Scientist: The target is a DUF4286 family protein from Pseudomonadota, and the chain we have may be just one of its domains. The binder is a nanobody of 114 residues. These are the starting sequences, numbered sequentially along each chain.
Target: MSVAPHLLVVAVQVDPAVEKDWNDWYDKVHLPDIAGCPGFLSGARYQSVDEKGERHYLTVYELSNPDALKTSEFAKLRGWGPFVGKVTYTSRCYSRLTGEKAGS
Starting nanobody: DVQLQESGGGLVQAGGSLRLSCAASGSFSSFFDVGWWRQAPGKEREFVARIVRGGITELADSVKGRFTISIDSAENTLALQMNRLKPEDTAVYYCFADTNRQYWGQGTQVTVSS

Structure prediction before any mutation:
Amino acid sequence: MSVAPHLLVVAVQVDPAVEKDWNDWYDKVHLPDIAGCPGFLSGARYQSVDEKGERHYLTVYELSNPDALKTSEFAKLRGWGPFVGKVTYTSRCYSRLTGEKAGS
Amino acid sequence: DVQLQESGGGLVQAGGSLRLSCAASGSFSSFFDVGWWRQAPGKEREFVARIVRGGITELADSVKGRFTISIDSAENTLALQMNRLKPEDTAVYYCFADTNRQYWGQGTQVTVSS
Repeated sequence: MSVAPHLLVVAVQVDPAVEKDWNDWYDKVHLPDIAGCPGFLSGARYQSVDEKGERHYLTVYELSNPDALKTSEFAKLRGWGPFVGKVTYTSRCYSRLTGEKAGS
Repeated sequence: DVQLQESGGGLVQAGGSLRLSCAASGSFSSFFDVGWWRQAPGKEREFVARIVRGGITELADSVKGRFTISIDSAENTLALQMNRLKPEDTAVYYCFADTNRQYWGQGTQVTVSS
């Protein structure tokens, strides 16, 4: 598969008191649901720890087109469900400018 | 950034009605999810009602049949009509909007006396 033309990038921090439940829900329910929406090609989750020891999560969804974010399917499934108020997040759609593949 | 400001809270007797309003610095029609959450003393913030893109409304079971949520496009306000209020509805009510991040208002106090 070629490099995706668009990404939805979601950066999240979560209240440690609900972190395990939030990760279980995200992995088992939310990620498959969102990645299955029309125009979504894939989804993957990543984590990092900053210099203060705080954990940061990142979700990257590959999109075939930016209109994937305008479907009723996505609108119904997006959001944090029972974890609203327990997360701090931002999201942004990016369009690919250029790409380079490492050697063959 | 989006700024949200609630109004319309106050003291009301049980069985009474209040209408809350939320003004936004951006158009409510551009959000994926707009709504109301509430927090009673000593409790976690809880869902009350929301409108998702496409006009679908959802209400918490505890307020179905009593509360109605709507958007006034002309005034660009989100409203919560609260009827047949009960003492257990006493809480700070927060306006909520979601697009690329979550936005919360400062909250408005609703107190229902028995």
Which part of the target does the nanobody cover?

Colleague: A patch made of a helix (Leu69 to Lys76), the loop residues after it (including Arg78 and Trp80), and strand residues from Val87 to Cys93. It mixes greasy spots, such as the target's Leu69, Phe74 and Val84, with positive charges at Arg78 and Lys86. In the starting model, the binder's Asp98 forms a salt bridge with Arg78, and its framework Glu44 forms another with Lys86. Every structure and every change in binding we discuss is a computer model's prediction; none of it has been observed in an experiment.

Scientist: The first mutant carries four substitutions: Phe32Glu in CDR1, Arg53Asp in CDR2, and Asp98Glu and Asn100Thr in CDR3. What is at stake?

Colleague: Phe32 lies against the target's Phe74 and Arg78, and Arg53 only grazes Ala75. Asp98 holds Arg78 and also hydrogen-bonds to Tyr89, while Asn100 pairs backbone to backbone with Ser91. The mutant is predicted to destabilize the complex, so the starting design stays the best so far. The model gives no reliable placement for the new side chains. Glu98 keeps the negative charge, so losing charge there is probably not the cause, but four changes together can't be separated.

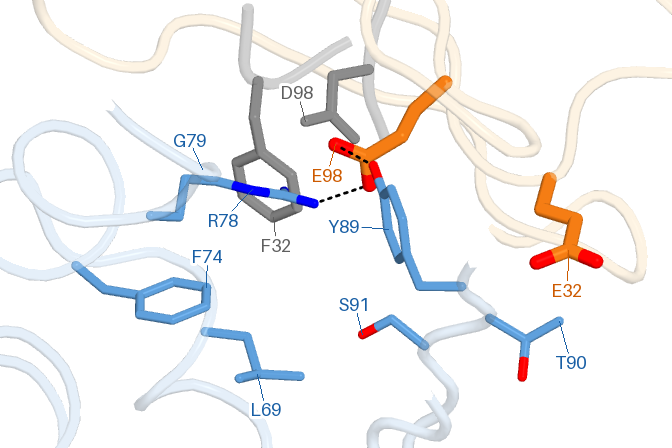
Phe32Glu and Asp98Glu, with the old side chains gray, the new ones orange, and the target's Leu69, Phe74, Arg78, Tyr89 and Ser91 blue. Here and below, any dashes link polar atoms that lie close in one sampled model; a bond that most other predictions lack is treated as absent in the text.

Scientist: What about Phe32Lys together with Thr99Trp in CDR3?

Colleague: Phe32 has the contacts I just described, and Thr99 uses its backbone to hydrogen-bond to the target's Arg78. The pair is disfavored by the calculation, and neither substitution is kept. The new contacts can't be read with confidence. Lys32 would bring a positive charge near Arg78, which probably doesn't help, though Trp99 may share the blame.

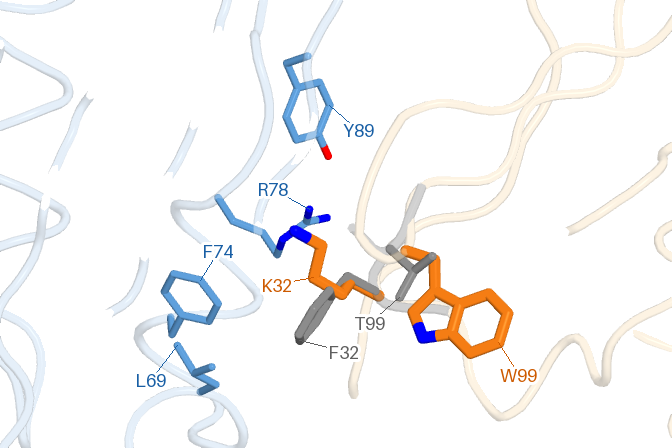
Phe32Lys and Thr99Trp laid onto the earlier design's pose, near the target's Leu69, Phe74, Arg78 and Tyr89.

Scientist: Next, Phe32Tyr, Arg53Ser, Asp98Leu and Asn100Thr in one mutant.

Colleague: That touches the same four positions as the first mutant, with the same starting contacts. This one is expected to be a weaker binder, and the starting design still leads. Again the model is unsure where the new residues sit. Leu98 can't form a salt bridge with the target's Arg78, which is a plausible part of the loss, but the other three changes cloud the reading.

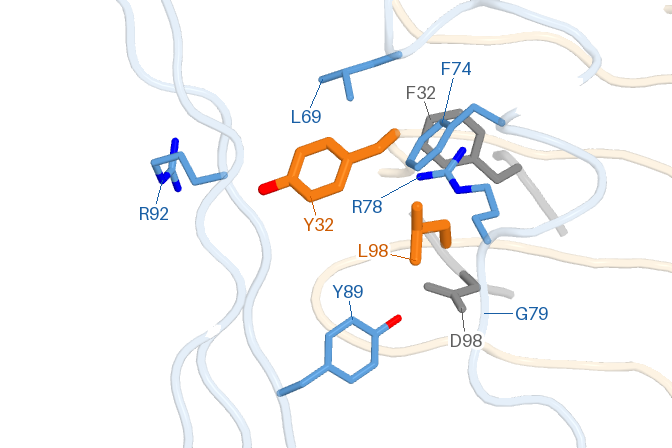
Phe32Tyr and Asp98Leu beside the target's Leu69, Phe74, Arg78, Tyr89 and Arg92.

Scientist: And Phe32Ile with Asn100Tyr?

Colleague: Here the aromatic contact with Phe74 and Arg78 is at stake, along with the backbone pairing to Ser91. By the model, this mutant is less likely to bind, so it is set aside. Its interface isn't predicted clearly enough to describe. Isoleucine is greasy but lacks phenylalanine's aromatic ring, which may matter; Tyr100 can't be judged separately.

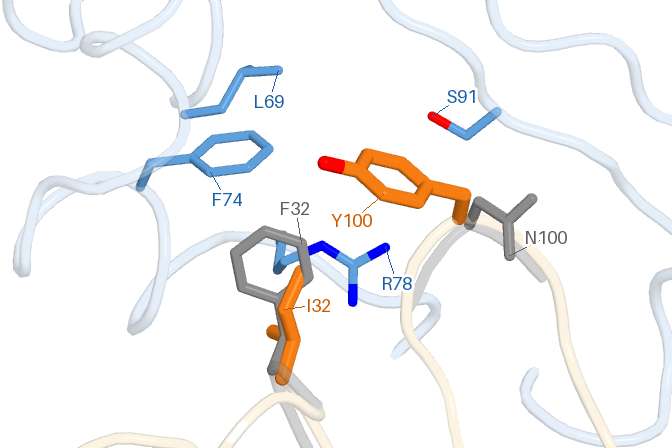
Phe32Ile and Asn100Tyr, with the target's Leu69, Phe74, Arg78 and Ser91.

Scientist: Then a single substitution in CDR1: Asp33Glu.

Colleague: Asp33 makes only slight contact with the target's Arg78. The substitution is favored by the calculation, and Glu33 is carried forward in the new best design so far. The listed contact is just as slight as before, so the contacts don't explain the gain. One inference is that a longer acidic side chain can reach toward the positive Arg78 more easily.

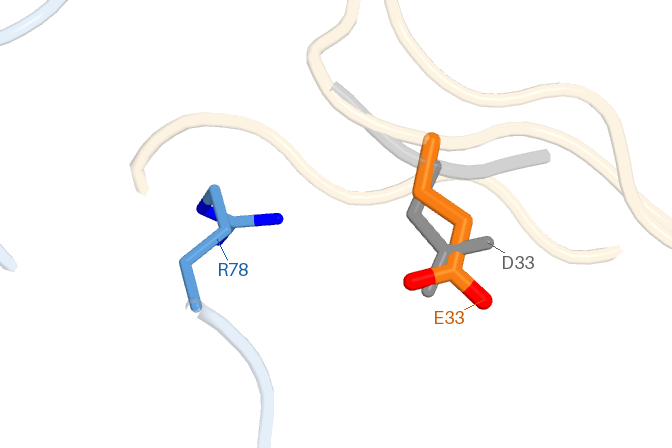
Asp33Glu, facing the target's Arg78.

Scientist: On that background, Arg53Thr and Arg101Tyr?

Colleague: Arg53 still only grazes Ala75, while Arg101, in CDR3, lies against the target's Thr90. The mutant is predicted to destabilize the complex, and the Glu33 design remains the best. No dependable new contacts emerge. Both changes remove a positive charge, but nothing here shows which one hurts.

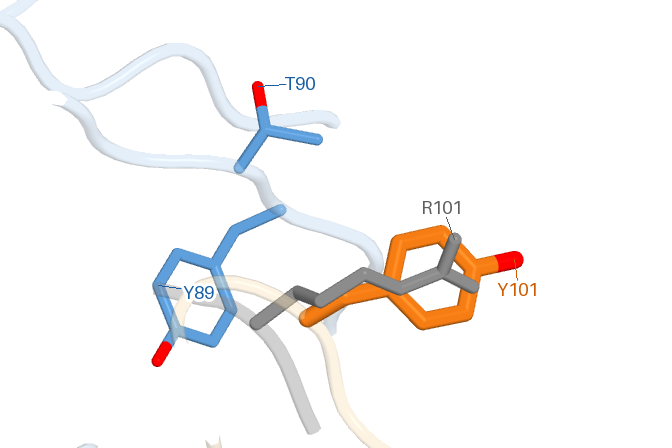
Arg101Tyr, near the target's Tyr89 and Thr90.

Scientist: Now Asp98Trp by itself.

Colleague: Asp98 has the salt bridge to Arg78 and the hydrogen bond to Tyr89. Trp98 is strongly disfavored by the calculation, a large loss, and Asp98 stays. The model can't place the tryptophan reliably. Since this is the only change, the effect belongs to position 98. The likely reason is that tryptophan has no negative charge to offer Arg78.

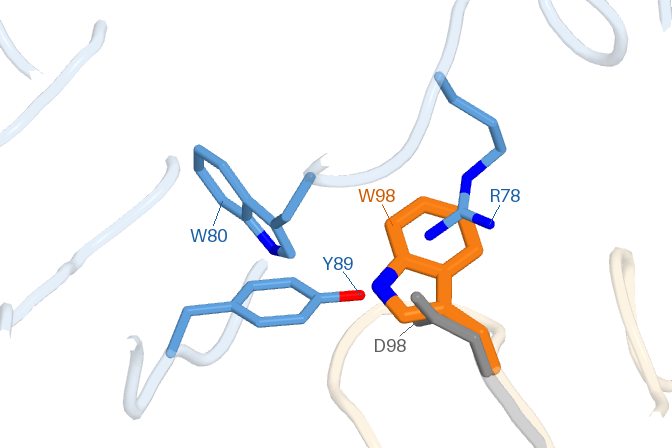
Asp98Trp laid onto the earlier design's pose, near the target's Arg78, Trp80 and Tyr89.

Scientist: How about Phe32Asp together with Glu33Asp, which puts the original residue back at 33?

Colleague: In the best design so far, Phe32 reaches the target's Leu69 as well as Phe74 and Arg78, and Glu33 touches Arg78 lightly. The calculation sees essentially no difference in binding, so the best design stays as it was. Asp32 keeps only the contact with Arg78, while Asp33 now forms a salt bridge with it. Attraction to that positive charge may make up for the lost greasy contact.

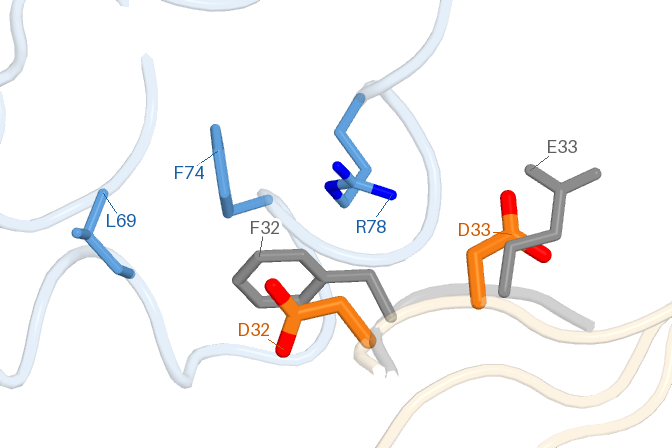
Phe32Asp and Glu33Asp, with the target's Leu69, Phe74 and Arg78.

Scientist: Arg53Lys with Arg101Glu?

Colleague: Arg53 has its faint contact with Ala75, and Arg101 rests on Thr90. This pair is expected to be a weaker binder, and both arginines stay. The new side chains have no trustworthy placement. Lys53 keeps the positive charge while Glu101 reverses one, so position 101 is the likelier source of trouble, though that isn't proven here.

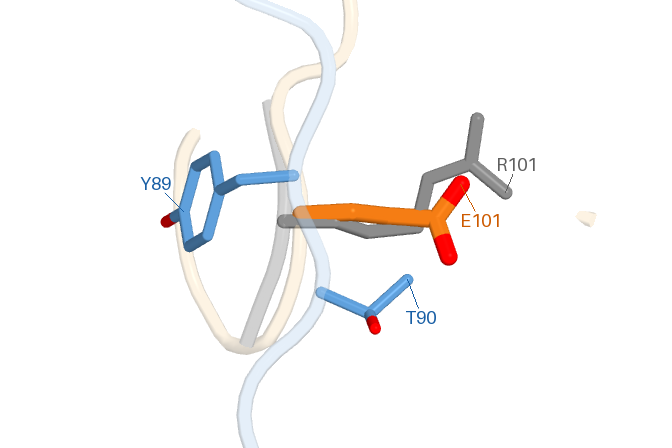
Arg101Glu, beside the target's Tyr89 and Thr90.

Scientist: Arg101Ile alone, then?

Colleague: The contact at stake is the one with the target's Thr90. With isoleucine there, the complex is less likely to form, by the model, and Arg101 is retained. The predicted interface is too uncertain to show what replaces that contact. This time the loss does belong to position 101. Isoleucine is shorter than arginine and uncharged, and either difference could be responsible.

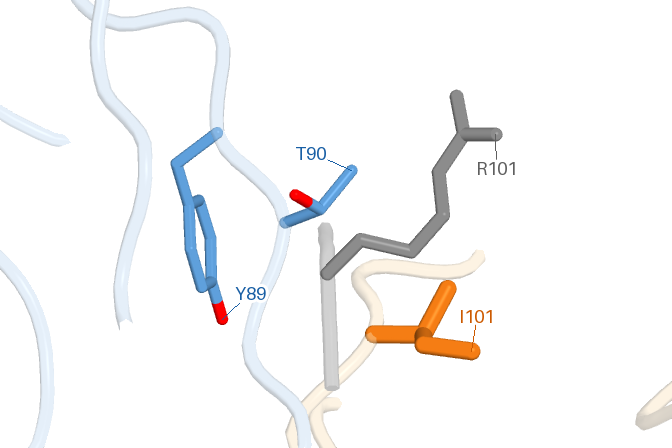
Arg101Ile, with the target's Tyr89 and Thr90.

Scientist: Back to CDR1, with Phe32Trp as the only change.

Colleague: Phe32 lies against the target's Leu69, Phe74 and Arg78. Trp32 is predicted to stabilize the complex, and it joins Glu33 in the new best design so far. It touches the same three target residues. Elsewhere, the side chain of Gln102 gains a hydrogen bond to the backbone of Val84, while Thr99 loses its backbone hydrogen bond to Arg78. A larger aromatic surface over the same greasy patch is the probable advantage.

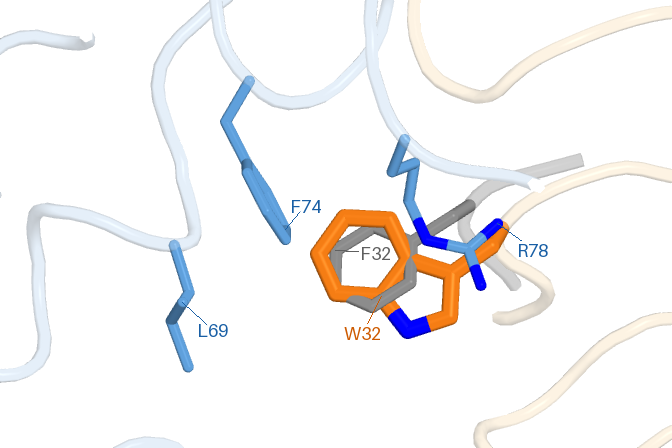
Phe32Trp over the target's Leu69, Phe74 and Arg78.

Scientist: Four changes next: Trp32Phe, Arg53Gly, Ile56Phe in CDR2, and Gln102His in CDR3.

Colleague: Trp32 has the contacts just listed. Arg53 and Ile56 only skim Ala75 and Lys76, and Gln102 touches Val84 and Tyr89 besides its hydrogen bond to Val84's backbone. The calculation puts this mutant level with the best design so far, which is left unchanged. Phe32 keeps only Arg78, and residues 53 and 56 have no lasting contact. His102 keeps the hydrogen bond and adds contact with the target's Trp80. Gains and losses may simply cancel.

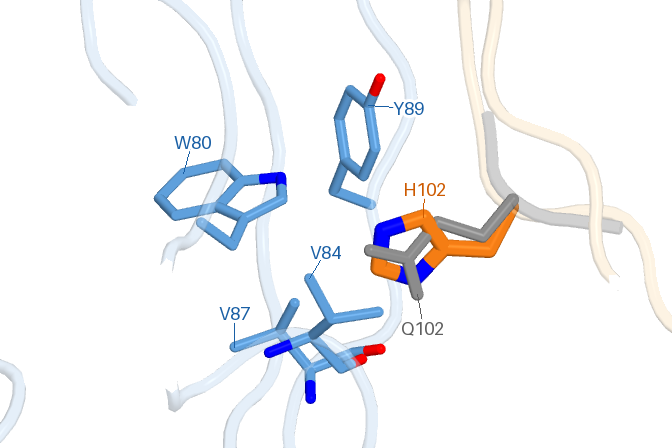
Gln102His, near the target's Trp80, Val84, Val87 and Tyr89.

Scientist: Another set of four: Val52Leu and Arg53Leu in CDR2, Thr99Leu and Asn100Trp in CDR3.

Colleague: Val52 and Thr99 have no lasting contact with the target at this point. Arg53 barely meets Ala75, and Asn100 has its backbone pairing with Ser91. The mutant is expected to be a much stronger binder, and all four substitutions are carried forward. Trp100 keeps the Ser91 pairing, adds a second backbone hydrogen bond there, and spreads over the target's Leu8, Leu69, Ser91, Arg92 and Cys93. Leu52 reaches Lys76 and Leu53 reaches Lys70, while Leu99 still touches nothing steadily. Trp100 makes by far the most new contacts, so its large aromatic surface is a likely contributor, but the set doesn't isolate it.

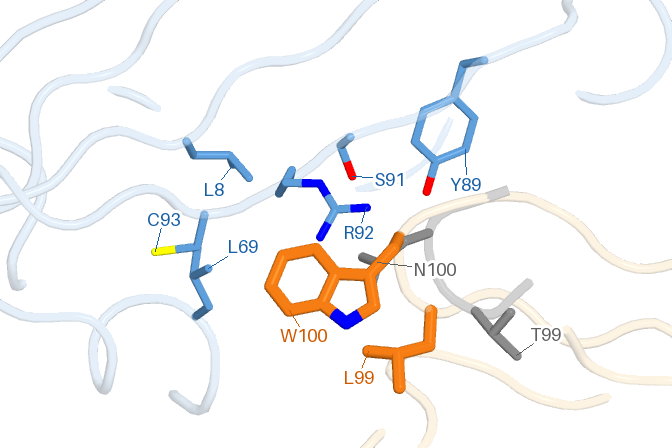
Thr99Leu and Asn100Trp, with the target's Leu8, Leu69, Tyr89, Ser91, Arg92 and Cys93.

Scientist: What if two of those go back, Leu53Arg and Trp100Asn?

Colleague: That puts at risk Leu53's contact with Lys70 and Trp100's broad contact around Ser91. The double mutant is predicted to destabilize the complex severely, so both residues stay. Arg53 has no steady contact, and Asn100 keeps only the backbone pairing with Ser91. Contacts made by Trp32, Leu52 and Asp98 also thin out. Lost greasy surface is the likely reason, though the two reversals aren't separated.

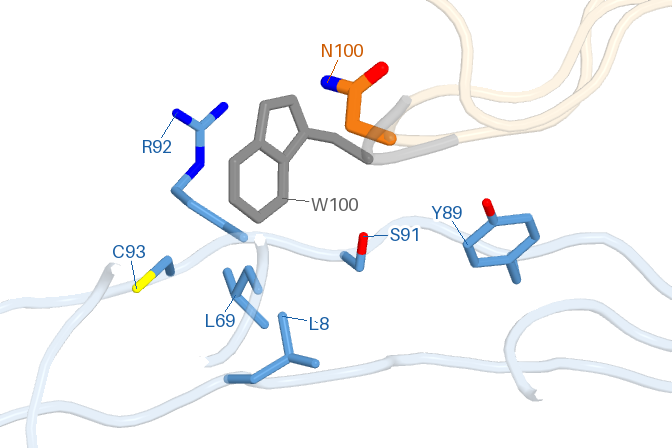
Trp100Asn, beside the target's Leu8, Leu69, Tyr89, Ser91, Arg92 and Cys93.

Scientist: Leu52Phe, Leu53Phe, Ile56Val and Phe96Tyr together?

Colleague: Leu52 and Ile56 both lie against the target's Lys76, Leu53 against Lys70, and Phe96, in CDR3, against Val84. The calculation disfavors this mutant heavily, and none of the four is kept. Phe52 and Val56 lose steady contact, Phe53 just brushes Ala75, and Tyr96 still touches Val84. Trp100 also loses Leu8. The bulkier phenylalanines may fit this edge poorly, but no single change can be blamed.

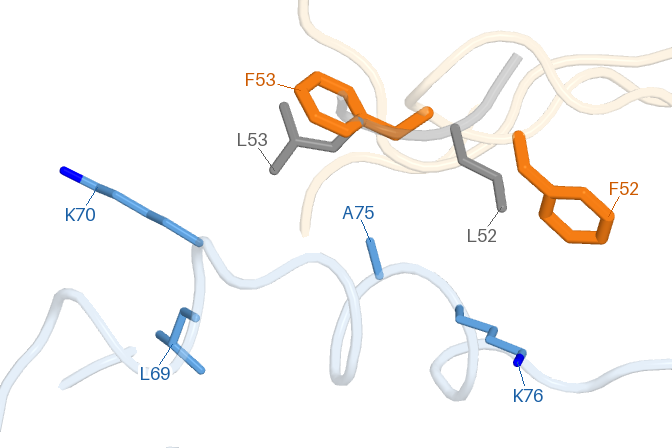
Leu52Phe and Leu53Phe, near the target's Leu69, Lys70, Ala75 and Lys76.

Scientist: Trp100Gln as a single substitution?

Colleague: Trp100 covers the target's Leu8, Leu69, Ser91, Arg92 and Cys93. By the model, the mutant is far less likely to bind, and tryptophan remains. Gln100 keeps the backbone pairing and some contact with Ser91 but loses the other four residues, and Trp32 lets go of Leu69. A smaller, polar side chain probably can't replace that aromatic surface.

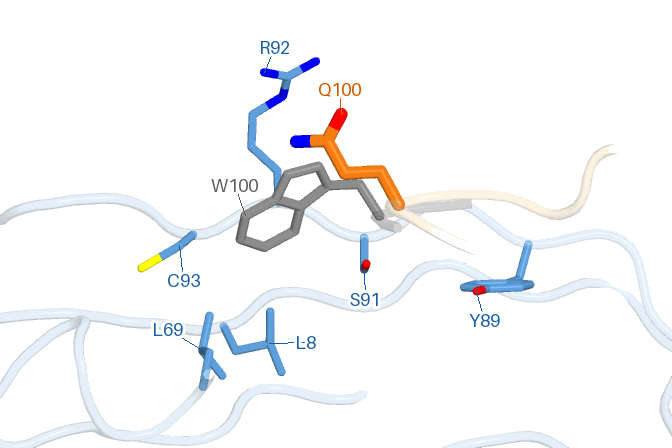
Trp100Gln, with the target's Leu8, Leu69, Tyr89, Ser91, Arg92 and Cys93.

Scientist: Phe28Ile, at the start of CDR1?

Colleague: Phe28 has no steady contact with the target. The substitution is predicted to be neutral, and phenylalanine is kept. Ile28 makes no steady contact either, which fits a position away from the interface.

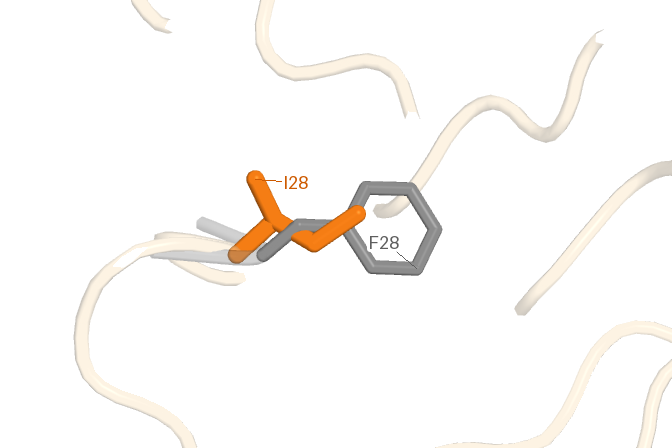
Phe28Ile, with no target residue close enough to be drawn.

Scientist: Gly55Asp in CDR2 with Gln102Glu in CDR3?

Colleague: Gly55 touches nothing steadily. Gln102 lies against the target's Tyr89 and hydrogen-bonds to the backbone of Val84. The pair is predicted to stabilize the complex, and both substitutions enter the new best design so far. Asp55 still has no steady contact, and Glu102 keeps Tyr89 but loses the hydrogen bond. Leu53 now meets Ala75. Added negative charge may suit a site rich in positive residues, yet no new salt bridge appears, so the contacts don't settle it.

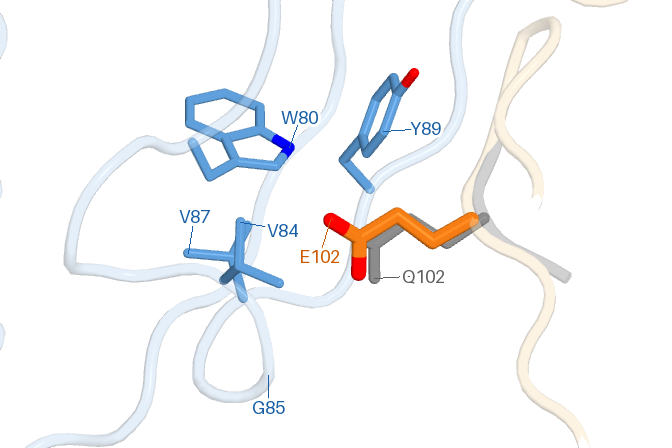
Gln102Glu, near the target's Trp80, Val84, Gly85, Val87 and Tyr89.

Scientist: And Trp100Asn alone, on this newer background?

Colleague: Trp100 now covers the target's Leu69, Ser91, Arg92 and Cys93, with two backbone hydrogen bonds at Ser91. The change is expected to give a much weaker binder, so Trp100 stays. Asn100 keeps the backbone pairing and adds a side-chain hydrogen bond to Ser91, but loses contact with the other three residues. An extra polar contact evidently doesn't make up for the lost aromatic surface in this model.

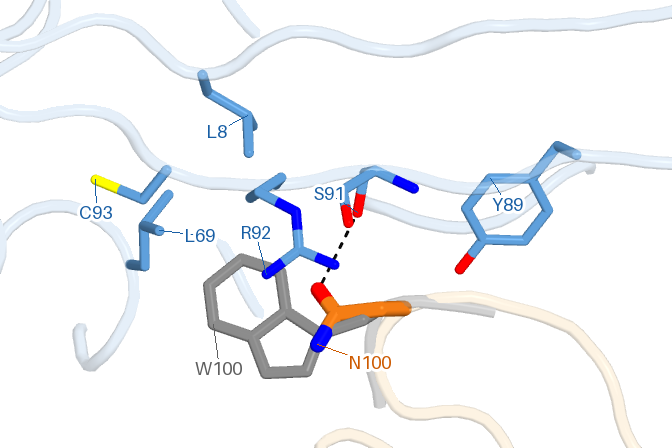
Trp100Asn, with the target's Leu8, Leu69, Tyr89, Ser91, Arg92 and Cys93.

Scientist: So which design ends up best overall?

Colleague: The one with Gly55Asp and Gln102Glu. Relative to the start it carries Phe32Trp, Asp33Glu, Val52Leu, Arg53Leu, Gly55Asp, Thr99Leu, Asn100Trp and Gln102Glu, and it is predicted to bind far more strongly.
Final nanobody: DVQLQESGGGLVQAGGSLRLSCAASGSFSSFWEVGWWRQAPGKEREFVARILLGDITELADSVKGRFTISIDSAENTLALQMNRLKPEDTAVYYCFADLWREYWGQGTQVTVSS

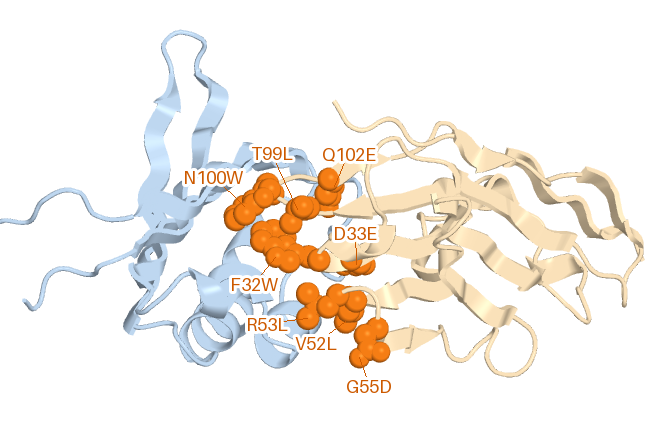
The whole final complex, with the target pale blue, the binder pale orange, and the side chains that differ from the start shown as orange spheres.

Scientist: What does this target want from a binder, then?

Colleague: Above all, the predictions favor a large aromatic residue at binder position 100, lying across the target's Leu69, Ser91, Arg92 and Cys93. Asparagine and glutamine each cost a great deal there as single changes. Tryptophan is also favored at position 32, over Leu69, Phe74 and Arg78. Aspartate at 32 came out level, but only alongside a change at 33.

The target's Arg78 calls for negative charge. Asp98 supplies it, and replacing it with tryptophan alone is strongly disfavored; glutamate and leucine there were seen only in losing combinations. Glutamate at 33 is favored over aspartate, and in the final model it too forms a salt bridge with Arg78.

At 101, keep arginine against Thr90: isoleucine alone is disfavored, and tyrosine and glutamate also lose, though each came with a change at 53. Leucines at 52 and 53 look suitable along the helix, and glutamate at 102 looks useful, but those rest on combined changes. The framework contacts from Trp37, Glu44 and Trp104 were never varied, so their importance remains untested.

What the predictions advise against is a small polar side chain at 100, losing the acid at 98, or replacing the arginine at 101. Whether the final nanobody really binds is still an open question.